Biochemist: The target is the bacterial 3-[(3aS,4S,7aS)-7a-methyl-1,5-dioxo-octahydro-1H-inden-4-yl]propanoyl:CoA ligase, or possibly one domain of it: MIISGGENIYPAEVESVMLGHPDVAEAALIGVPDPEWGEVGRAIVVRRPGSALTEAELLAYLRSRLASYKVPKFVVFVEDLPKTGAGKIDRAMLRRCYGNQ

The starting binder is an antibody Fv: VH: QVQLVQSEAEVKKPGSSVKVSCKASGGTSRSYFLSWVRQAPGQGLEWMGGINEAIRYINYAQKFQGRVTITADKSTSTAYMELSSLRSEDTAVYYCAREDFVDDGDDEVETTYWGQGTLVTVSS VL: DIQMTQSPSSLSASVGDRVTITCRASQSIDDELNWYQQKPGKAPKLLIYAAKKLQSGVPSRFSGSGSGTDFTLTISSLQPEDFATYYCQQIYTMPLTFGQGTKVEIK

Predicted starting complex, target first:
């Protein structure tokens, strides 16, 4: 759970919406510190091969489907998400790498 | 088990560069993080930076930003750390350290393997 | 960056003594803390990961405790082979950082 400006944001809800985009192959939402809101969402996104999806396009897609406070402030496009030996998204590694401004 | 073997000790002049290698053998982790850590004579451990090649992630400690370059060659299982514009205070033992993360459901087992260290001496 | 402060910087103790070393993080790192042992001329060796989980092959006299900002490494009965320098390291966020080290000398 991410708390942004006193509002609760649940990563699974936002991740589900991101995965609905036809050019998104994998997605994770993490919280990062923010001087204005305390904490905000950062989306870590793997695009489908050959996609030219931009941050602005993904954010516009999310704004039409989520309450404004749930929309991630930042999007990072990556080649792959870190995985555990079991093949699950390694959320500890993801936060370690991308969880600090 | 993973074994990390580093290149041999080097003597360098101020202003030059050094490139230390770290070759891995063994291991079954899908994703691991490899760090470069140095230790000046009589001093503590200092993290310089690291790489997770599987996800193409690199991070450098601010102190070394602009002077250090970390790369990896997956085909030879070898990582490299290059430090440029060498000064006498860069005299240290340079280690590679690899963190393997294994998730077996309820627990993550972490282990850390260390190379033997590479002494780099910077002197005129 | 997260600063890690170890104390004491050195200590002397007798074989059989209980030894404690503390490590304080400048902000919460949950339980993402490693403890290493380093003997002169050797690479560090992982003792404890996740603040309190004992690495395979490490004697049970070693234990770790704490979460958040305050962490402790304990050696319940000091042995002659425990003469070494001990380091904590946070792995919670980049850049990774070490404590300054604690040198343990056997009387």
């Amino acid at each position: 759970m991410i708390i942004s400006g006193g509002e609760n944001i649940y990563p699974a809800e936002v991740e589900s919406v991101m995965l609905g985009h036809p050019d998104v192959a994998e997605a994770a939402l993490i919280g990062v510190p923010d001087p204005e809101w305390g904490e905000v969402g950062r989306a870590i996104v793997v695009r489908r091969p050959g996609s030219a999806l931009t941050e602005a396009e993904l954010l516009a897609y999310l704004r039409s489907r989520l309450a404004s406070y749930k929309v991630p402030k930042f999007v990072v496009f990556v080649e792959d998400l870190p995985k555990t030996g079991a093949g699950k998204i390694d959320r500890a590694m993801l936060r370690r790498c991308y969880g600090n401004q | 088990q993973v074994q990390l073997v580093q290149s041999e000790a080097e003597v360098k002049k101020p202003g030059s560069s050094v490139k230390v290698s770290c070759k891995a053998s063994g291991g079954t982790s899908r994703s691991y993080f490899l760090s470069w850590v140095r230790q000046a004579p009589g001093q503590g451990l200092e993290w310089m930076g690291g790489i997770n090649e599987a996800i193409r992630y690199i991070n450098y400690a601010q102190k070394f930003q602009g002077r250090v370059t970390i790369t990896a060659d997956k085909s030879t299982s070898t990582a490299y750390m290059e430090l440029s514009s060498l000064r006498s205070e860069d005299t240290a033992v340079y280690y590679c350290a690899r963190e393997d993360f294994v998730d077996d459901g309820d627990d993550e087992v972490e282990t850390t393997y260390w190379g033997q260290g590479t002494l780099v001496t910077v002197s005129s | 960056d997260i600063q890690m402060t170890q104390s004491p910087s050195s200590l002397s103790a007798s074989v059989g003594d209980r030894v404690t070393i503390t490590c304080r993080a400048s902000q919460s790192i949950d339980d993402e803390l490693n403890w290493y042992q380093q003997k002169p001329g050797k690479a560090p060796k992982l003792l404890i990961y996740a603040a309190k989980k004992l690495q395979s092959g490490v004697p049970s006299r070693f234990s770790g405790s704490g979460s958040g900002t305050d962490f402790t490494l304990t050696i319940s009965s000091l042995q002659p082979e425990d003469f070494a320098t001990y380091y904590c390291q946070q792995i919670y966020t980049m850049p990774l950082t070490f404590g300054q080290g604690t040198k343990v000398e056997i009387k």

Where do they meet?

Structural biologist: VH covers the target's Leu81, Pro82, Met93, Cys97 and Tyr98, while both chains surround Arg96 and VL also meets Arg95. Numbering is sequential along each chain, and residues without VH or VL are the target's. All structures and binding effects here are computed, not measured.

Biochemist: VH Ala54 grazes Asp80. Suppose we introduce alanine 54 to serine?

Structural biologist: Little change is predicted, so the starting design remains the current lead. Serine also just grazes Asp80, its hydroxyl apparently adding nothing.

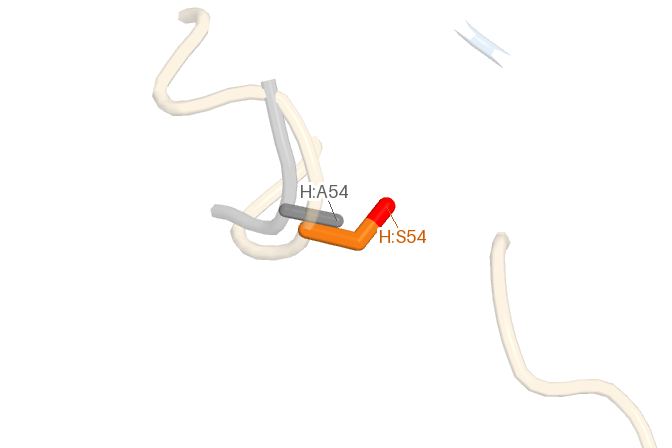
VH alanine 54 to serine, old side chain gray and new orange, with no target residue (blue in the close-ups) near enough to draw. Dashes in these pictures mark polar contacts in a single prediction; the text counts only contacts that most of the models share.

Biochemist: VL Tyr92 lies against Arg95 and hydrogen-bonds to it through its backbone. What happens with tyrosine 92 to leucine?

Structural biologist: Predicted binding deteriorates. Leucine only brushes Arg95 and Arg96, and the hydrogen bond goes. A flat ring probably supports arginine better.

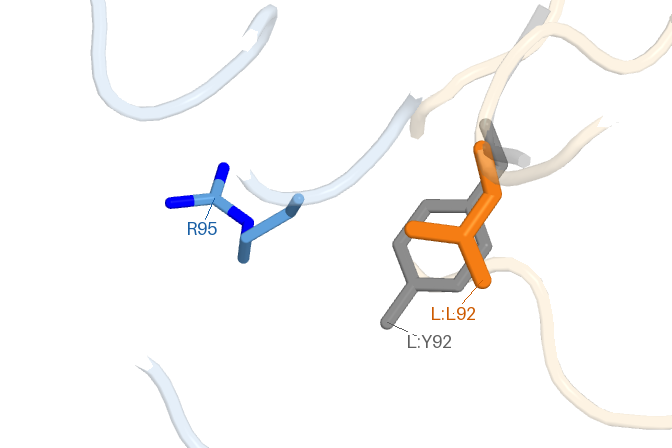
VL tyrosine 92 to leucine, with Arg95.

Biochemist: VH Ser31 skims Lys83, while VH Tyr57 touches Cys97 and Tyr98, hydrogen-bonding to the Cys97 backbone. Which way does affinity move with serine 31 to aspartate plus tyrosine 57 to arginine?

Structural biologist: In the prediction, it stays put. VH Arg57 keeps the hydrogen bond and the Tyr98 contact. VH Asp31 bonds to the Lys83 backbone but approaches the like-charged Asp80, so gains and losses may cancel.

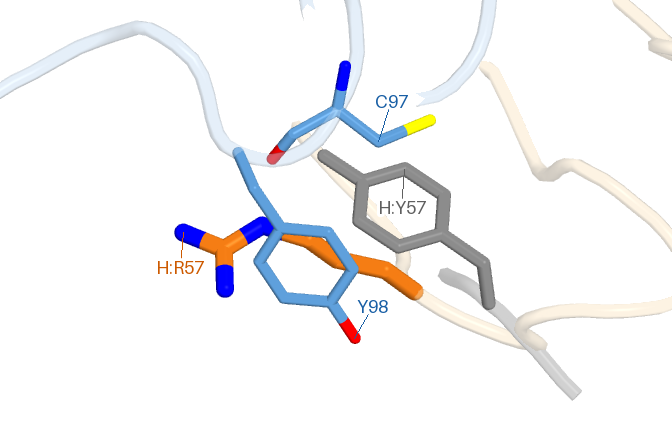
VH tyrosine 57 to arginine, with Cys97 and Tyr98.

Biochemist: VH Ile55 rests on Leu81 and Pro82, beside VH Ala54 near Asp80. Does the mutant with alanine 54 to phenylalanine and isoleucine 55 to threonine bind less well?

Structural biologist: Yes, far less well, by prediction. No reliable binding arrangement emerges, so contacts cannot explain it, and neither substitution can be singled out.

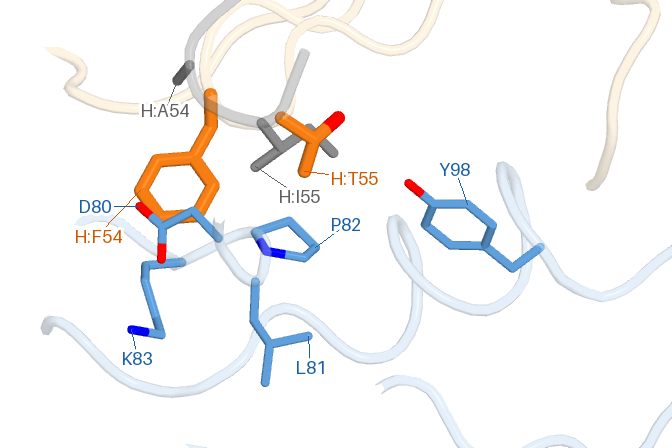
VH alanine 54 to phenylalanine and isoleucine 55 to threonine, laid onto the earlier pose, with Asp80, Leu81, Pro82, Lys83 and Tyr98.

Biochemist: VL Thr93 lightly touches Arg95, Arg96 and Asn100. Suppose we combine threonine 93 to isoleucine with tyrosine 57 to phenylalanine in VH, at Cys97 and Tyr98?

Structural biologist: Little change is expected. VL Ile93 meets Gly99 and Asn100. VH Phe57 keeps its packing without the hydrogen bond, suggesting the hydroxyl is dispensable.

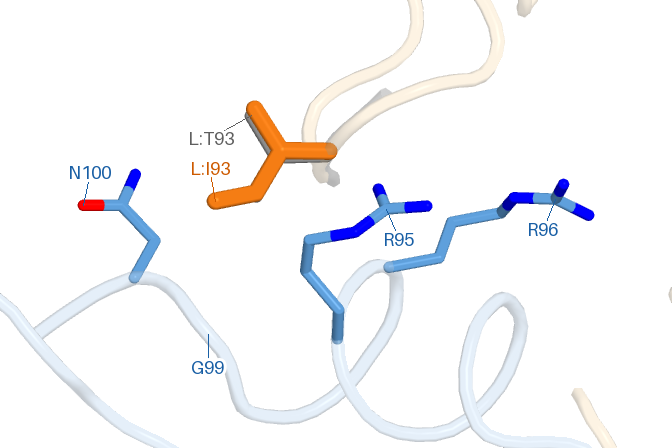
VL threonine 93 to isoleucine, with Arg95, Arg96, Gly99 and Asn100.

Biochemist: What happens with VH isoleucine 55 to histidine alone, against Leu81 and Pro82?

Structural biologist: Predicted binding deteriorates sharply. Histidine keeps those contacts and hydrogen-bonds to Tyr98, but VH Tyr57 loses Tyr98 and its bond to Cys97. A polar ring probably fits this greasy patch poorly.

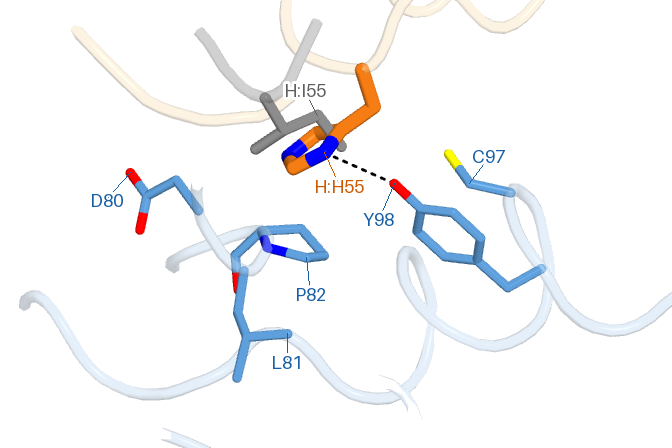
VH isoleucine 55 to histidine, with Asp80, Leu81, Pro82, Cys97 and Tyr98.

Biochemist: VH Asn52 hardly reaches Met93, and VH Ile55 sits on Leu81 and Pro82. Where does affinity go with asparagine 52 to leucine plus isoleucine 55 to leucine?

Structural biologist: Upward, in the model, and this becomes the current lead. VH Leu52 covers Pro82 and Met93, while VH Leu55 nestles among Val78, Pro82, Leu94, Cys97 and Tyr98. Fuller hydrophobic burial is the likely reason, though the credit cannot be divided. VH Tyr57 loses its bond to Cys97.

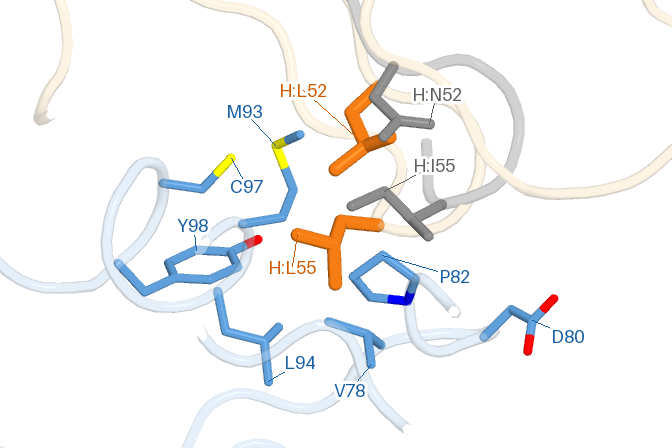
VH asparagine 52 and isoleucine 55 to leucine, with Val78, Asp80, Pro82, Met93, Leu94, Cys97 and Tyr98.

Biochemist: VL Ile91 presses against Arg96 and hydrogen-bonds to it through its backbone. Does the isoleucine 91 to glutamine mutant bind less well than the current lead?

Structural biologist: Yes, it is predicted to. Both interactions survive, so the contacts leave this unexplained.

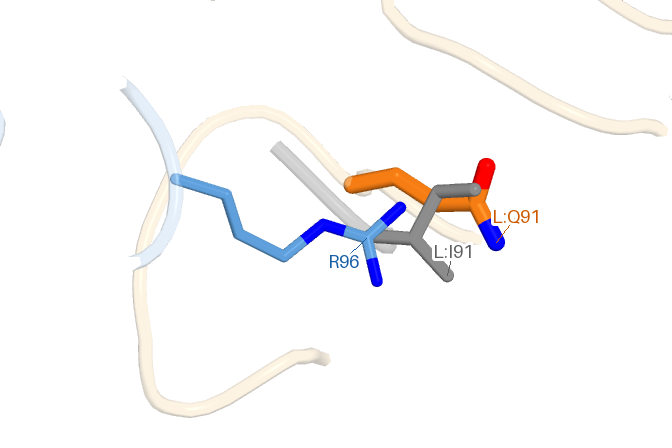
VL isoleucine 91 to glutamine, with Arg96.

Biochemist: VH Glu99 forms a salt bridge with Arg96. Suppose glutamate 99 to aspartate accompanies tyrosine 92 to glutamate in VL, against Arg95?

Structural biologist: Binding is expected to weaken. VH Asp99 keeps the bridge, but VL Glu92 leaves Arg95 for Asn100, and other VL contacts with both arginines disappear. Losing the ring may be responsible, though the substitutions come together.

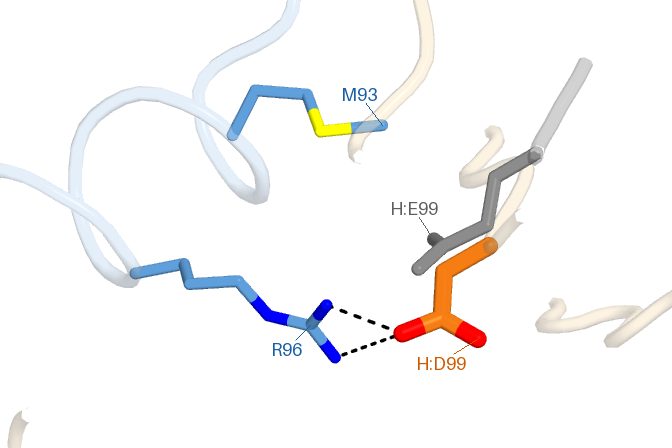
VH glutamate 99 to aspartate, with Met93 and Arg96.

Biochemist: What happens with VL tyrosine 92 to glutamine alone, at that Arg95 contact?

Structural biologist: Predicted binding deteriorates. Glutamine merely brushes Arg96, and VL Glu32 loses its salt bridge to Arg95. As with leucine, the ring seems to be missed.

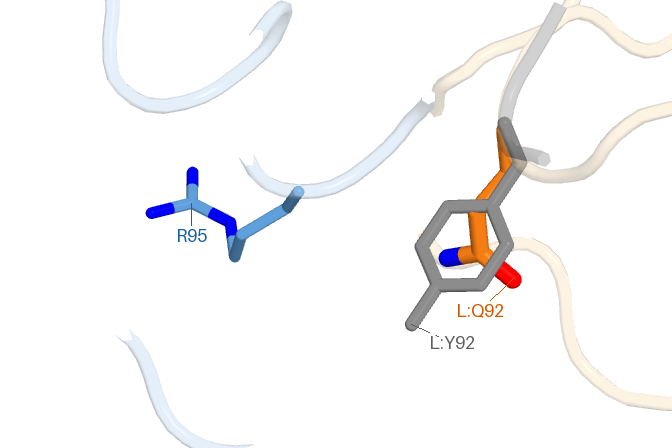
VL tyrosine 92 to glutamine, with Arg95.

Biochemist: VH Tyr57 still lies on Cys97 and Tyr98. Which way does affinity move with tyrosine 57 to alanine?

Structural biologist: Downward, as computed. Alanine touches both, but VH Leu55 loses Cys97. Since mutants carrying arginine or phenylalanine hold level, bulk probably matters here.

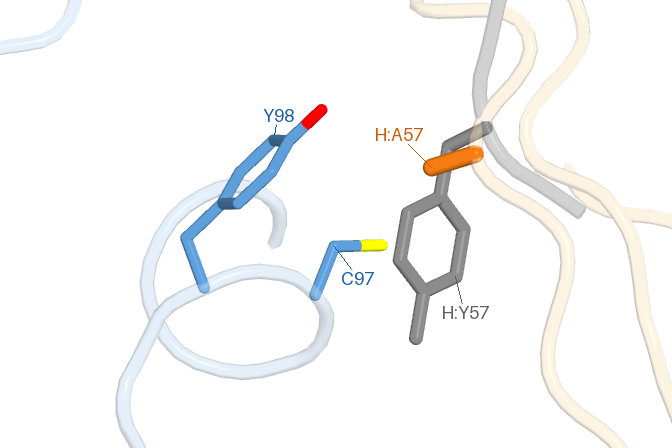
VH tyrosine 57 to alanine, with Cys97 and Tyr98.

Biochemist: VH Ala54 now contacts Pro82. Does the alanine 54 to isoleucine mutant bind less well?

Structural biologist: No, it is predicted to bind better, and becomes the current lead. Isoleucine reaches Asp80 as well as Pro82, probably filling space that alanine leaves open.

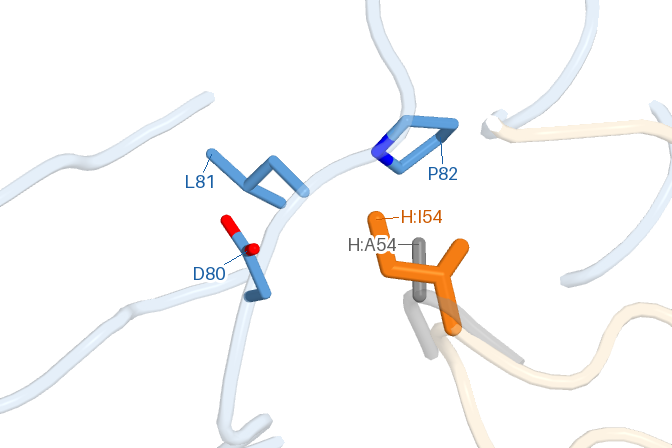
VH alanine 54 to isoleucine, with Asp80, Leu81 and Pro82.

Biochemist: Suppose we introduce VL isoleucine 91 to tryptophan, against Arg96?

Structural biologist: Binding is expected to weaken. Tryptophan keeps the packing and backbone bond, but VH Glu99 loses its bridge to Arg96, perhaps through crowding. With glutamine also unfavorable, isoleucine's compact, nonpolar shape may matter.

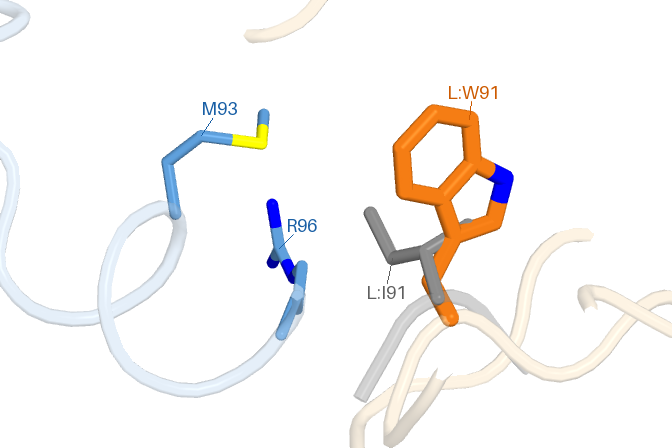
VL isoleucine 91 to tryptophan, with Met93 and Arg96.

Biochemist: VH Gly105 has no lasting target contact. What happens with glycine 105 to aspartate?

Structural biologist: Predicted binding stays level. Aspartate finds no steady partner either, so the current lead stands.

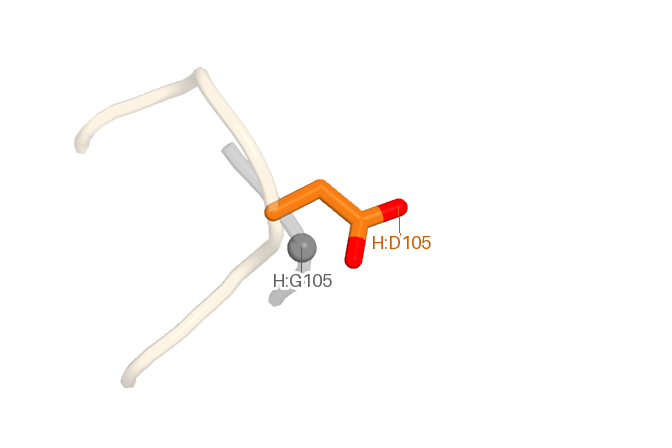
VH glycine 105 to aspartate, with no target residue near enough to draw.

Biochemist: VH Leu52 covers Pro82 and Met93. Where does affinity go with leucine 52 to lysine?

Structural biologist: Upward, by prediction, making this the current lead. Lysine keeps both contacts, presumably through its hydrocarbon stem, and gains no salt bridge. VH Ile54 gains backbone-to-backbone hydrogen bonds with Glu79 and Asp80, so the benefit may be a better-seated loop, despite lost contacts around Thr84 and Gly85.

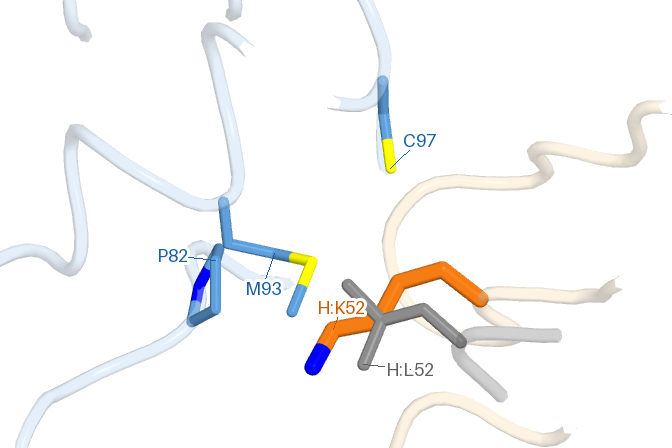
VH leucine 52 to lysine, with Pro82, Met93 and Cys97.

Biochemist: VL Glu32 forms a salt bridge with Arg95. Does the glutamate 32 to threonine mutant bind less well?

Structural biologist: No, about as well in the prediction, and the current lead stands. Threonine makes no steady contact, and VL Tyr92 loses its backbone bond to Arg95. Neither interaction seems essential.

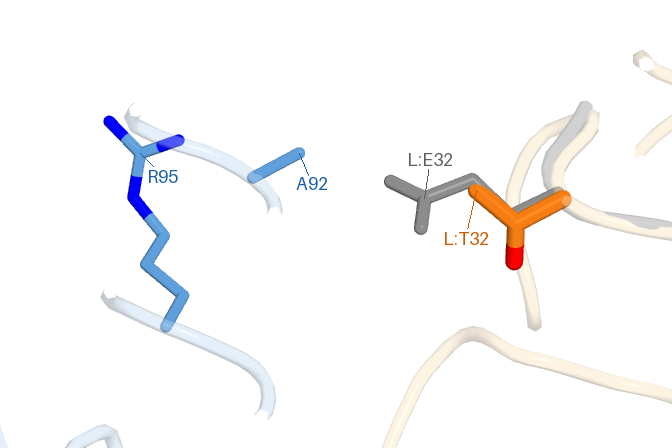
VL glutamate 32 to threonine, with Ala92 and Arg95.

Biochemist: Which design comes out best?

Structural biologist: The one with VH Lys52, Ile54 and Leu55, predicted to bind far better than the start, with a confidently modelled interface: VH: QVQLVQSEAEVKKPGSSVKVSCKASGGTSRSYFLSWVRQAPGQGLEWMGGIKEILRYINYAQKFQGRVTITADKSTSTAYMELSSLRSEDTAVYYCAREDFVDDGDDEVETTYWGQGTLVTVSS VL: DIQMTQSPSSLSASVGDRVTITCRASQSIDDELNWYQQKPGKAPKLLIYAAKKLQSGVPSRFSGSGSGTDFTLTISSLQPEDFATYYCQQIYTMPLTFGQGTKVEIK

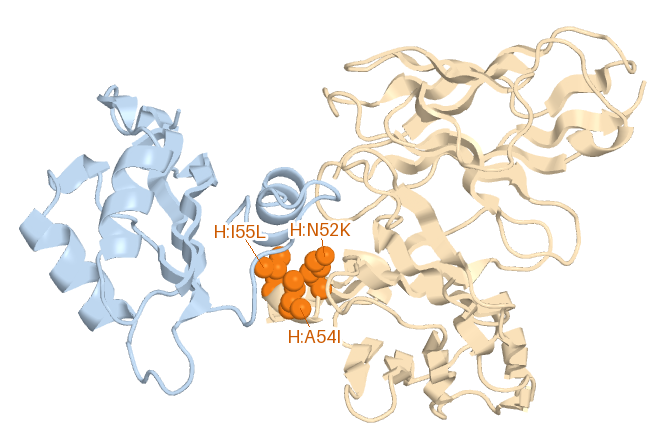
The final complex, target pale blue and binder pale orange, with changed side chains as orange spheres.

Biochemist: So what does this target want?

Structural biologist: The predictions favor covering the hydrophobic patch from Val78 and Pro82 across to Met93, Leu94, Cys97 and Tyr98. That means leucine at VH 55, isoleucine at VH 54, lysine's long stem at VH 52 and a bulky side chain at VH 57. At the arginines, they favor VL Tyr92 on Arg95, with VL Ile91 and the acidic VH Glu99 at Arg96. VL 32 and VH 105 look more forgiving.

They disfavor histidine at VH 55, the pairing of VH Phe54 with Thr55, alanine at VH 57, glutamine or tryptophan at VL 91, and giving up the ring at VL 92. Here, close-fitting side chains appear to count for more than any single salt bridge or hydrogen bond.